Biochemist: Our starting design is a nanobody against a STAS domain-containing protein from Streptomyces.

The target is: MSDLRLSSSPPQEAGLEVAVAPGPRSGTVQVVVSGEIDLDNAVFLRRVLLTALVSHRGTLLVDLDRVAFCDCAGLNTLLAARCAALRAGRGLRITAAGRRVERLLDLTGTRSLFM

The nanobody is: QVQLVESGGGMVQPGGSLRLSCAASGFTFSKVDMSWVRRAPGKGPEWVSTINPDGSSTSYADSVKGRFTISRDNAKNTLYLQMNSLKPEDTALYYCTANQRYSSRFQKYRVTYWGQGTQVTVSS

Backbone model:
Amino acid sequence: MSDLRLSSSPPQEAGLEVAVAPGPRSGTVQVVVSGEIDLDNAVFLRRVLLTALVSHRGTLLVDLDRVAFCDCAGLNTLLAARCAALRAGRGLRITAAGRRVERLLDLTGTRSLFM
Amino acid sequence: QVQLVESGGGMVQPGGSLRLSCAASGFTFSKVDMSWVRRAPGKGPEWVSTINPDGSSTSYADSVKGRFTISRDNAKNTLYLQMNSLKPEDTALYYCTANQRYSSRFQKYRVTYWGQGTQVTVSS
């Protein structure tokens, strides 16, 4: 279950969408994020990531391919979630990233933390 | 801990029927929109049907209208999909989803939780 994006669905009006599902392997949970990550929704995203970590007791596999914008608040949210996952004996990996997220990871030198 | 566990899938011949169930826990089931989504081999997920919290409003993809019926039992925290007149094109992994919407002063955001799916295979 690697792709959680609907090909046909009712219209939805949301600035940030998150899908959470059991990961493809035992001990993982897949999180697919769409839209924009900024200061206004970073706290919400952090809550979703931490809930997913606890609920599935697994390493977070985060797909950011459909994230059109991510700033430093978004990056800090991902780093905080990674820290929490590591404290729980798990991890956080970014399994796909769009152009904006890739640039942010490159400019900040943080890409290797999410491999 | 949000959990969605689908069951009731299996193999049937064209024209047959199946009823899928989804047991939900870890959230207030009666306040959440619920949907069925399916994934056919080699294709992306396709929305099938949605039911609102009290069950008074349902919607269906054109490909299943008149054949599939979504329902929910809020006392048992269970979502159902009755599938009649099944066709080979209905062959797919069927997922139960729970949709939570949130608003802030400036943004709307949504979380969708997915189960692991139950396989439905329709073949001669």

How does it sit?

Structural biologist: The structures and binding outcomes here are all computer predictions, not measurements. Numbering runs sequentially along each chain, with no antibody scheme. Binder residues 108 to 114, mostly CDR3, form backbone hydrogen bonds with target Gly15, Leu16, Val18 and Val20, like an added strand. Binder Tyr102, Tyr109 and Val111 meet Phe44 on a target helix, while framework Pro45 and Trp47 hold the target's N-terminal loop.

Biochemist: Round one changes binder Lys108 to Leu and Val111 to Tyr. What happens?

Structural biologist: Lys108 bonds through its backbone to target Gly15, and Val111 touches target Phe44 and Val48. Computed binding drops sharply, and no reliable pose emerges. Tyrosine's hydroxyl may suit that nonpolar patch poorly, but either mutation could be responsible. The start remains our working design.

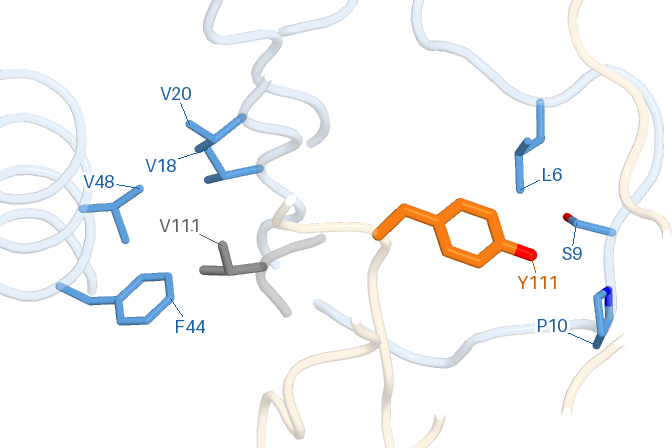
Val111 to Tyr, overlaid on the earlier pose near target Phe44 and Val48, with the old side chain gray, the new orange and target residues blue. Throughout, dashed lines are the polar contacts of just the one model drawn; the text counts only contacts that most of the models share.

Biochemist: What about Arg101 to Phe with Tyr113 to Leu, both in CDR3?

Structural biologist: Arg101 has no consistent contact, and Tyr113 rests on target Val20. The pair is predicted to improve binding and is carried forward. Leu113 keeps that contact and Phe101 finds no stable partner. Some contacts elsewhere disappear, so the interface doesn't explain the gain.

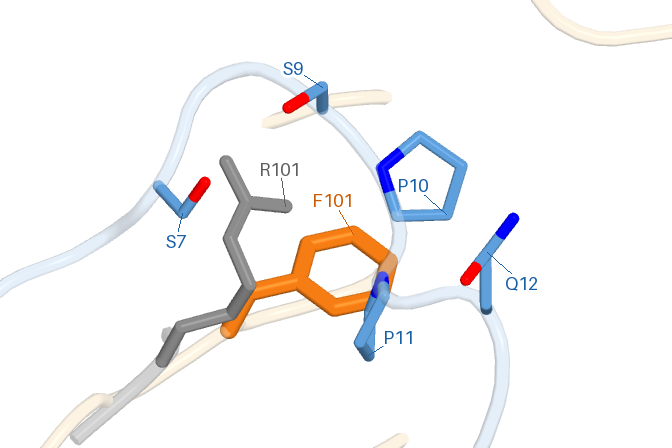
Arg101 to Phe, near target Ser9, Pro10 and Pro11.

Biochemist: And Asp33 to Pro in CDR1, with Phe101 back to Arg?

Structural biologist: Neither old residue reliably touches the target. The variant is inferior by the score and is dropped. The replacements make no lasting contact either, leaving the cause unclear.

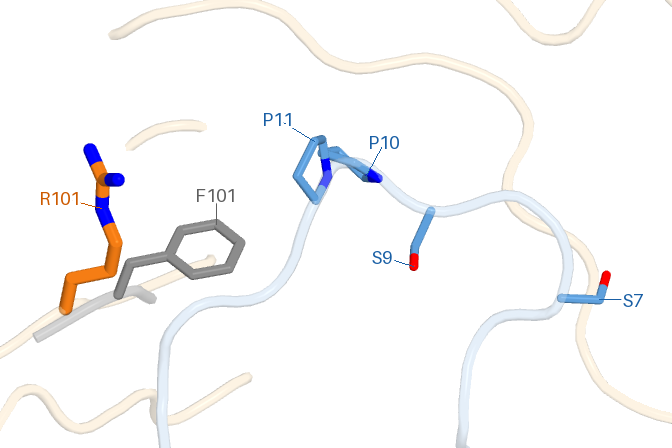
Phe101 to Arg, near target Ser7, Ser9 and Pro10.

Biochemist: Suppose Phe101 to Arg comes with Val32 to Trp instead?

Structural biologist: Val32, in CDR1, also lacks a regular target partner. Computed binding goes down, with neither new residue engaging. Both losses restore arginine, which suggests phenylalanine is preferable at 101, though neither isolates it.

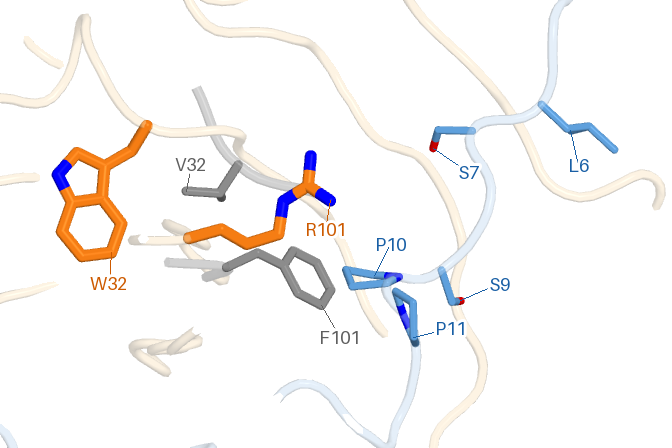
Phe101 to Arg and Val32 to Trp, with target Leu6, Ser9 and Pro10.

Biochemist: How do Tyr109 to Asn and Thr112 to Phe fare?

Structural biologist: Tyr109 lies against target Leu16, Asn41 and Phe44, while Thr112 pairs its backbone with target Val18 and Val20. By the model, this variant is far less likely to bind, and its placement is uncertain. Small, polar asparagine probably cannot cover the surface that the ring does.

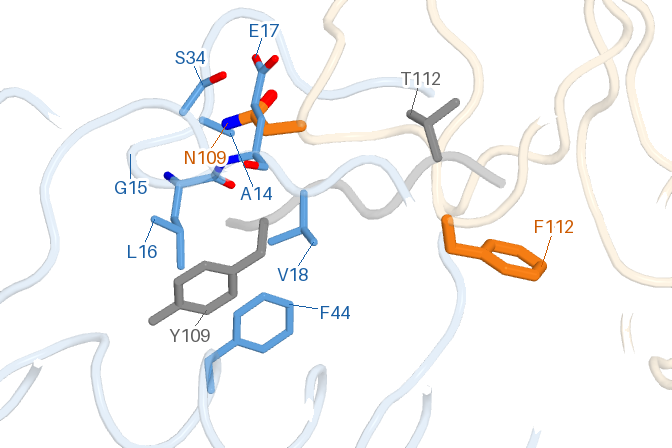
Tyr109 to Asn and Thr112 to Phe, overlaid on the earlier pose with target Leu16, Val18 and Phe44.

Biochemist: What of Phe101 to Ile with Tyr109 to Trp?

Structural biologist: Phe101 still has no settled contact, whereas Tyr109 bridges the target's strand and helix. The mutations are predicted to impair binding greatly. With no dependable pose, I can't separate the lost ring at 101 from the enlarged one at 109.

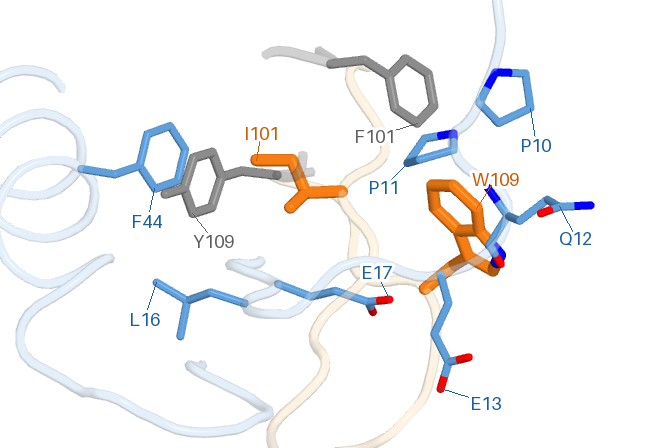
Phe101 to Ile and Tyr109 to Trp, overlaid on the earlier pose with target Pro10, Leu16 and Phe44.

Biochemist: Round seven takes Arg110 to Gly and Thr112 to Leu.

Structural biologist: Both old residues pair with the target strand, and in the working design Arg110 forms a salt bridge with target Glu17. The result is far inferior by the score, with no convincing complex. Flexible glycine and the loss of strand-favoring threonine may both loosen the pairing.

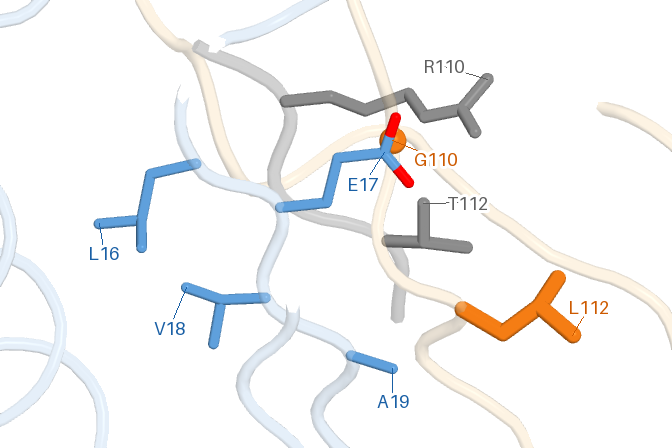
Arg110 to Gly and Thr112 to Leu, overlaid on the earlier pose along target Leu16 through Ala19.

Biochemist: And Gln100 to Val with Arg110 to Asn?

Structural biologist: Gln100, in CDR3, has no persistent contact, while Arg110 reaches target Glu17. Computed binding falls steeply, and the pose is unresolved. Asparagine is short, neutral and a poor strand former, which could matter here.

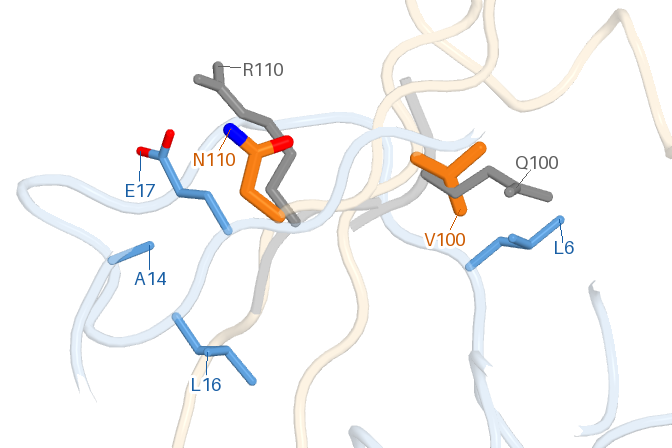
Gln100 to Val and Arg110 to Asn, with target Leu6, Leu16 and Glu17.

Biochemist: What if Tyr109 to Trp is paired with Ser103 to Trp?

Structural biologist: Ser103, also in CDR3, has no firm contact, and Tyr109 touches target Leu16, Asn41 and Phe44. This design is less likely to bind, by the model. Trp109 keeps those neighbors and Trp103 gains none, so contacts don't explain the loss. Its milder size suggests that Trp109 alone doesn't account for round six.

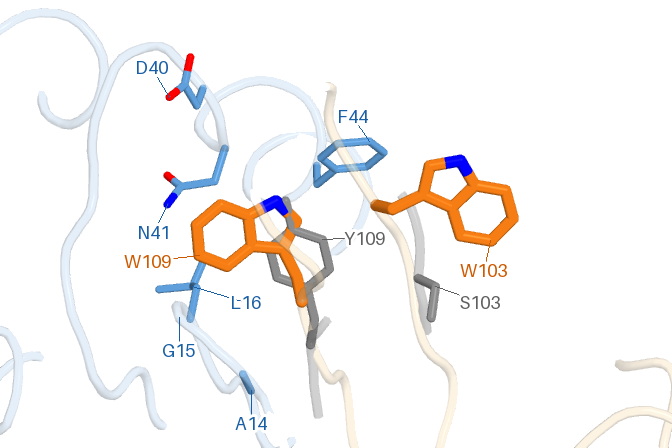
Ser103 to Trp and Tyr109 to Trp, with target Leu16, Asn41 and Phe44.

Biochemist: How about Ser104 to Gly and Arg110 to Lys?

Structural biologist: We're still building on round two, where Ser104 has no stable partner and Arg110 pairs with target Glu17. Computed binding goes up, and this becomes the working design. Lys110 keeps the backbone bonds and lies against Glu17 without the salt bridge, so that bridge seems dispensable. Gly104 adds no contact but might help CDR3 turn. Either could supply the gain.

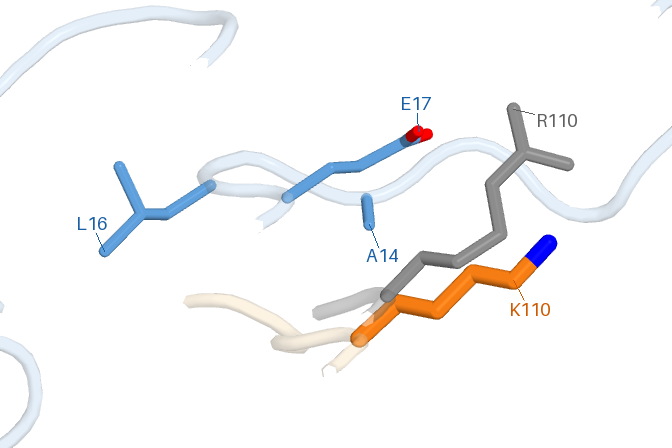
Arg110 to Lys, beside target Leu16 and Glu17.

Biochemist: Next come Tyr102 to Lys and Lys108 to Thr.

Structural biologist: Tyr102 leans on target Phe44, and Lys108 bonds to target Gly15. The pair is predicted to impair binding. Both contacts survive, but Lys102 sits near target Arg47, where positive charges probably repel. Binder Gln107 also loses its hold on target Asn41.

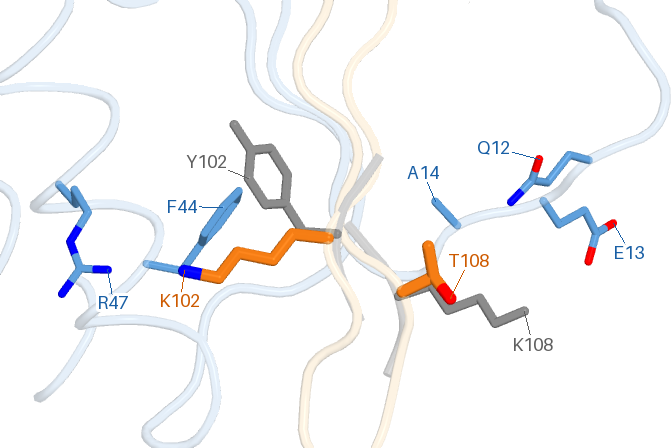
Tyr102 to Lys and Lys108 to Thr, with target Glu13, Phe44 and Arg47.

Biochemist: What do Tyr109 to Asp and Leu113 to Ile do?

Structural biologist: Besides its packing, Tyr109 now hydrogen-bonds to the backbone of target Asp40. Leu113 touches target Val20. The model makes this variant much less likely to bind and cannot place it reliably. Aspartate would put a negative charge near nonpolar and acidic target residues, a plausible penalty, though Ile113 may contribute.

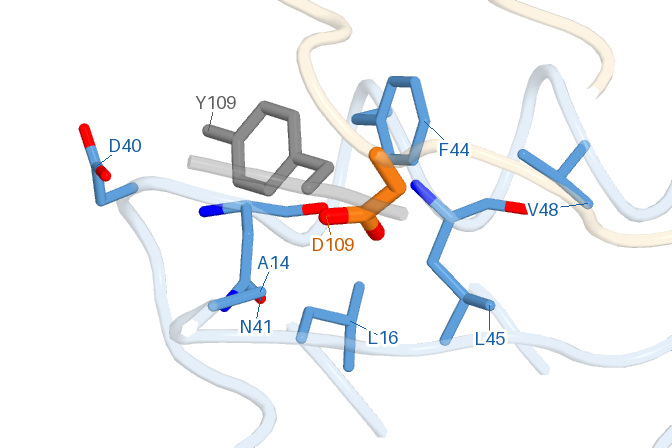
Tyr109 to Asp, overlaid on the earlier pose among target Leu16, Asp40 and Phe44.

Biochemist: And Gln107 to Thr with Lys108 to His?

Structural biologist: Gln107 hydrogen-bonds to target Asp40 and Asn41, and Lys108 to the backbone of target Gly15. Computed binding goes far down, leaving no trustworthy pose. Shorter threonine may fail to reach glutamine's partners, but histidine's share is unknown.

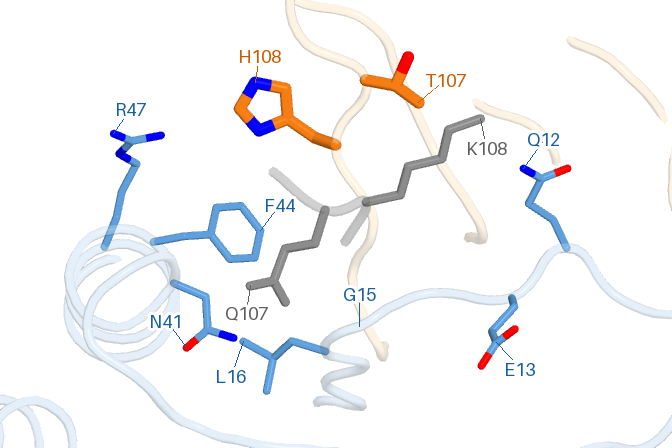
Gln107 to Thr and Lys108 to His, overlaid on the earlier pose with target Gly15 and Asn41.

Biochemist: Round fourteen changes Gln100 to Phe and Val111 to Phe.

Structural biologist: Gln100 lacks a consistent contact, and Val111 touches target Phe44 and Val48. The variant is superior by the score and becomes the working design. Phe100 meets target Leu6, while Phe111 keeps valine's partners and adds target Val20 and Thr51. Fuller nonpolar packing likely helps, though neither ring can take sole credit.

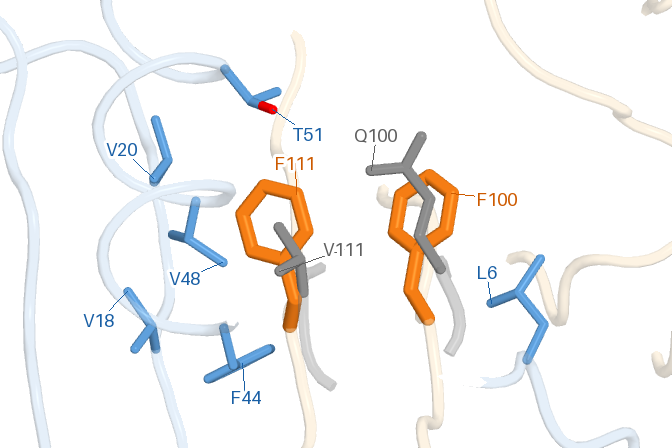
Gln100 to Phe and Val111 to Phe, with target Leu6, Val20, Phe44 and Thr51.

Biochemist: What about Tyr109 to Ser with Lys110 to Tyr?

Structural biologist: Tyr109 now also reaches target Leu4, and Lys110 lies along the target strand against Glu17. This is predicted to impair binding severely, and no clear pose results. Serine is probably too small to replace the ring's packing.

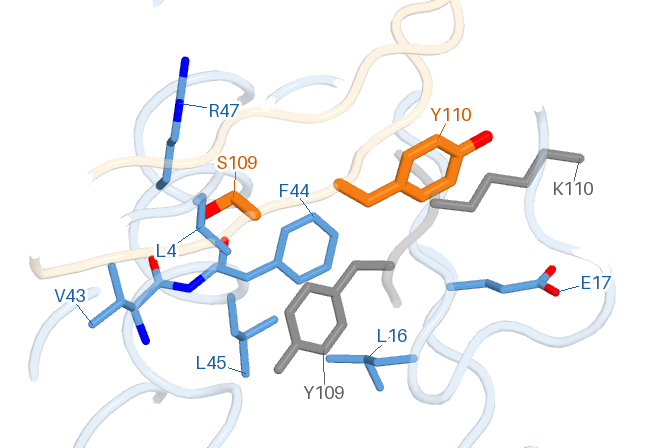
Tyr109 to Ser and Lys110 to Tyr, overlaid on the earlier pose with target Leu16, Glu17 and Phe44.

Biochemist: And Tyr109 to Val, again with Lys110 to Tyr?

Structural biologist: From the same starting contacts, computed binding goes down, though less steeply. Val109 keeps target Leu16 and Phe44 but loses Leu4, Asp40 and Asn41. Tyr110 retains the backbone bonds and trades target Glu17 for Pro10 and Pro11. The pose shifts, and binder Phe100 and Phe101 lose contacts that the working design makes with the target's N-terminal loop. Since only position 109 differs from the previous variant, valine outperforms serine, probably by preserving some nonpolar packing.

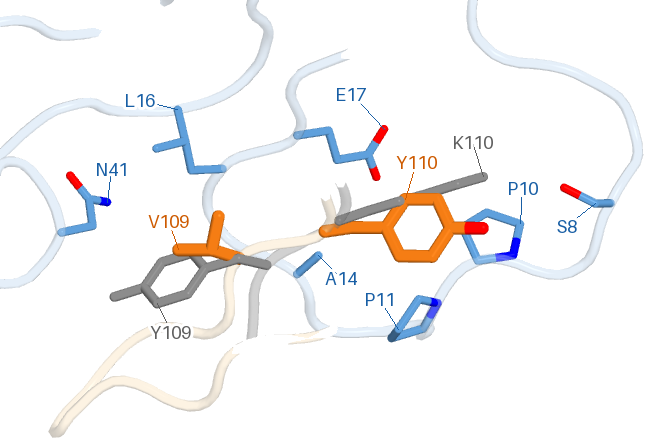
Tyr109 to Val and Lys110 to Tyr, with target Pro10, Pro11, Leu16 and Glu17.

Biochemist: Which design comes out best overall?

Structural biologist: The one from round fourteen, which by the model is far more likely to bind than the start. It carries Gln100 to Phe, Arg101 to Phe, Ser104 to Gly, Arg110 to Lys, Val111 to Phe and Tyr113 to Leu. In its confidently predicted interface, CDR3 takes over the target's N-terminal loop from the framework.

Its sequence is: QVQLVESGGGMVQPGGSLRLSCAASGFTFSKVDMSWVRRAPGKGPEWVSTINPDGSSTSYADSVKGRFTISRDNAKNTLYLQMNSLKPEDTALYYCTANFFYSGRFQKYKFTLWGQGTQVTVSS

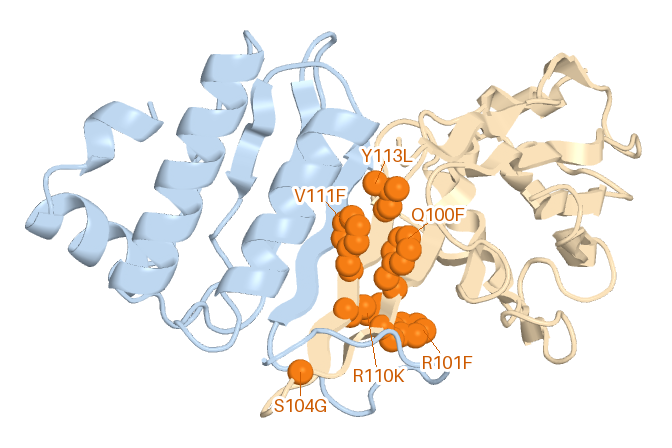
The final complex, with the target pale blue, the binder pale orange and side chains that differ from the start as orange spheres.

Biochemist: So what does this target want from a binder?

Structural biologist: The predictions favor backbone pairing of binder residues 108 to 114 along target Gly15 to Val20, with lysine at 108, a long side chain such as lysine at 110, and threonine at 112. They favor tyrosine at 109, for packing plus a hydrogen bond, and phenylalanine at 111, between the target's strand and helix. Aromatic rings at binder positions 100 to 102 cover the target's N-terminal leucines and prolines.

They disfavor replacing binder Tyr109, especially with small polar residues, along with poor strand formers at 110 and positive charge near target Arg47. Because the mutations come in pairs, most of these single-position preferences remain inferences.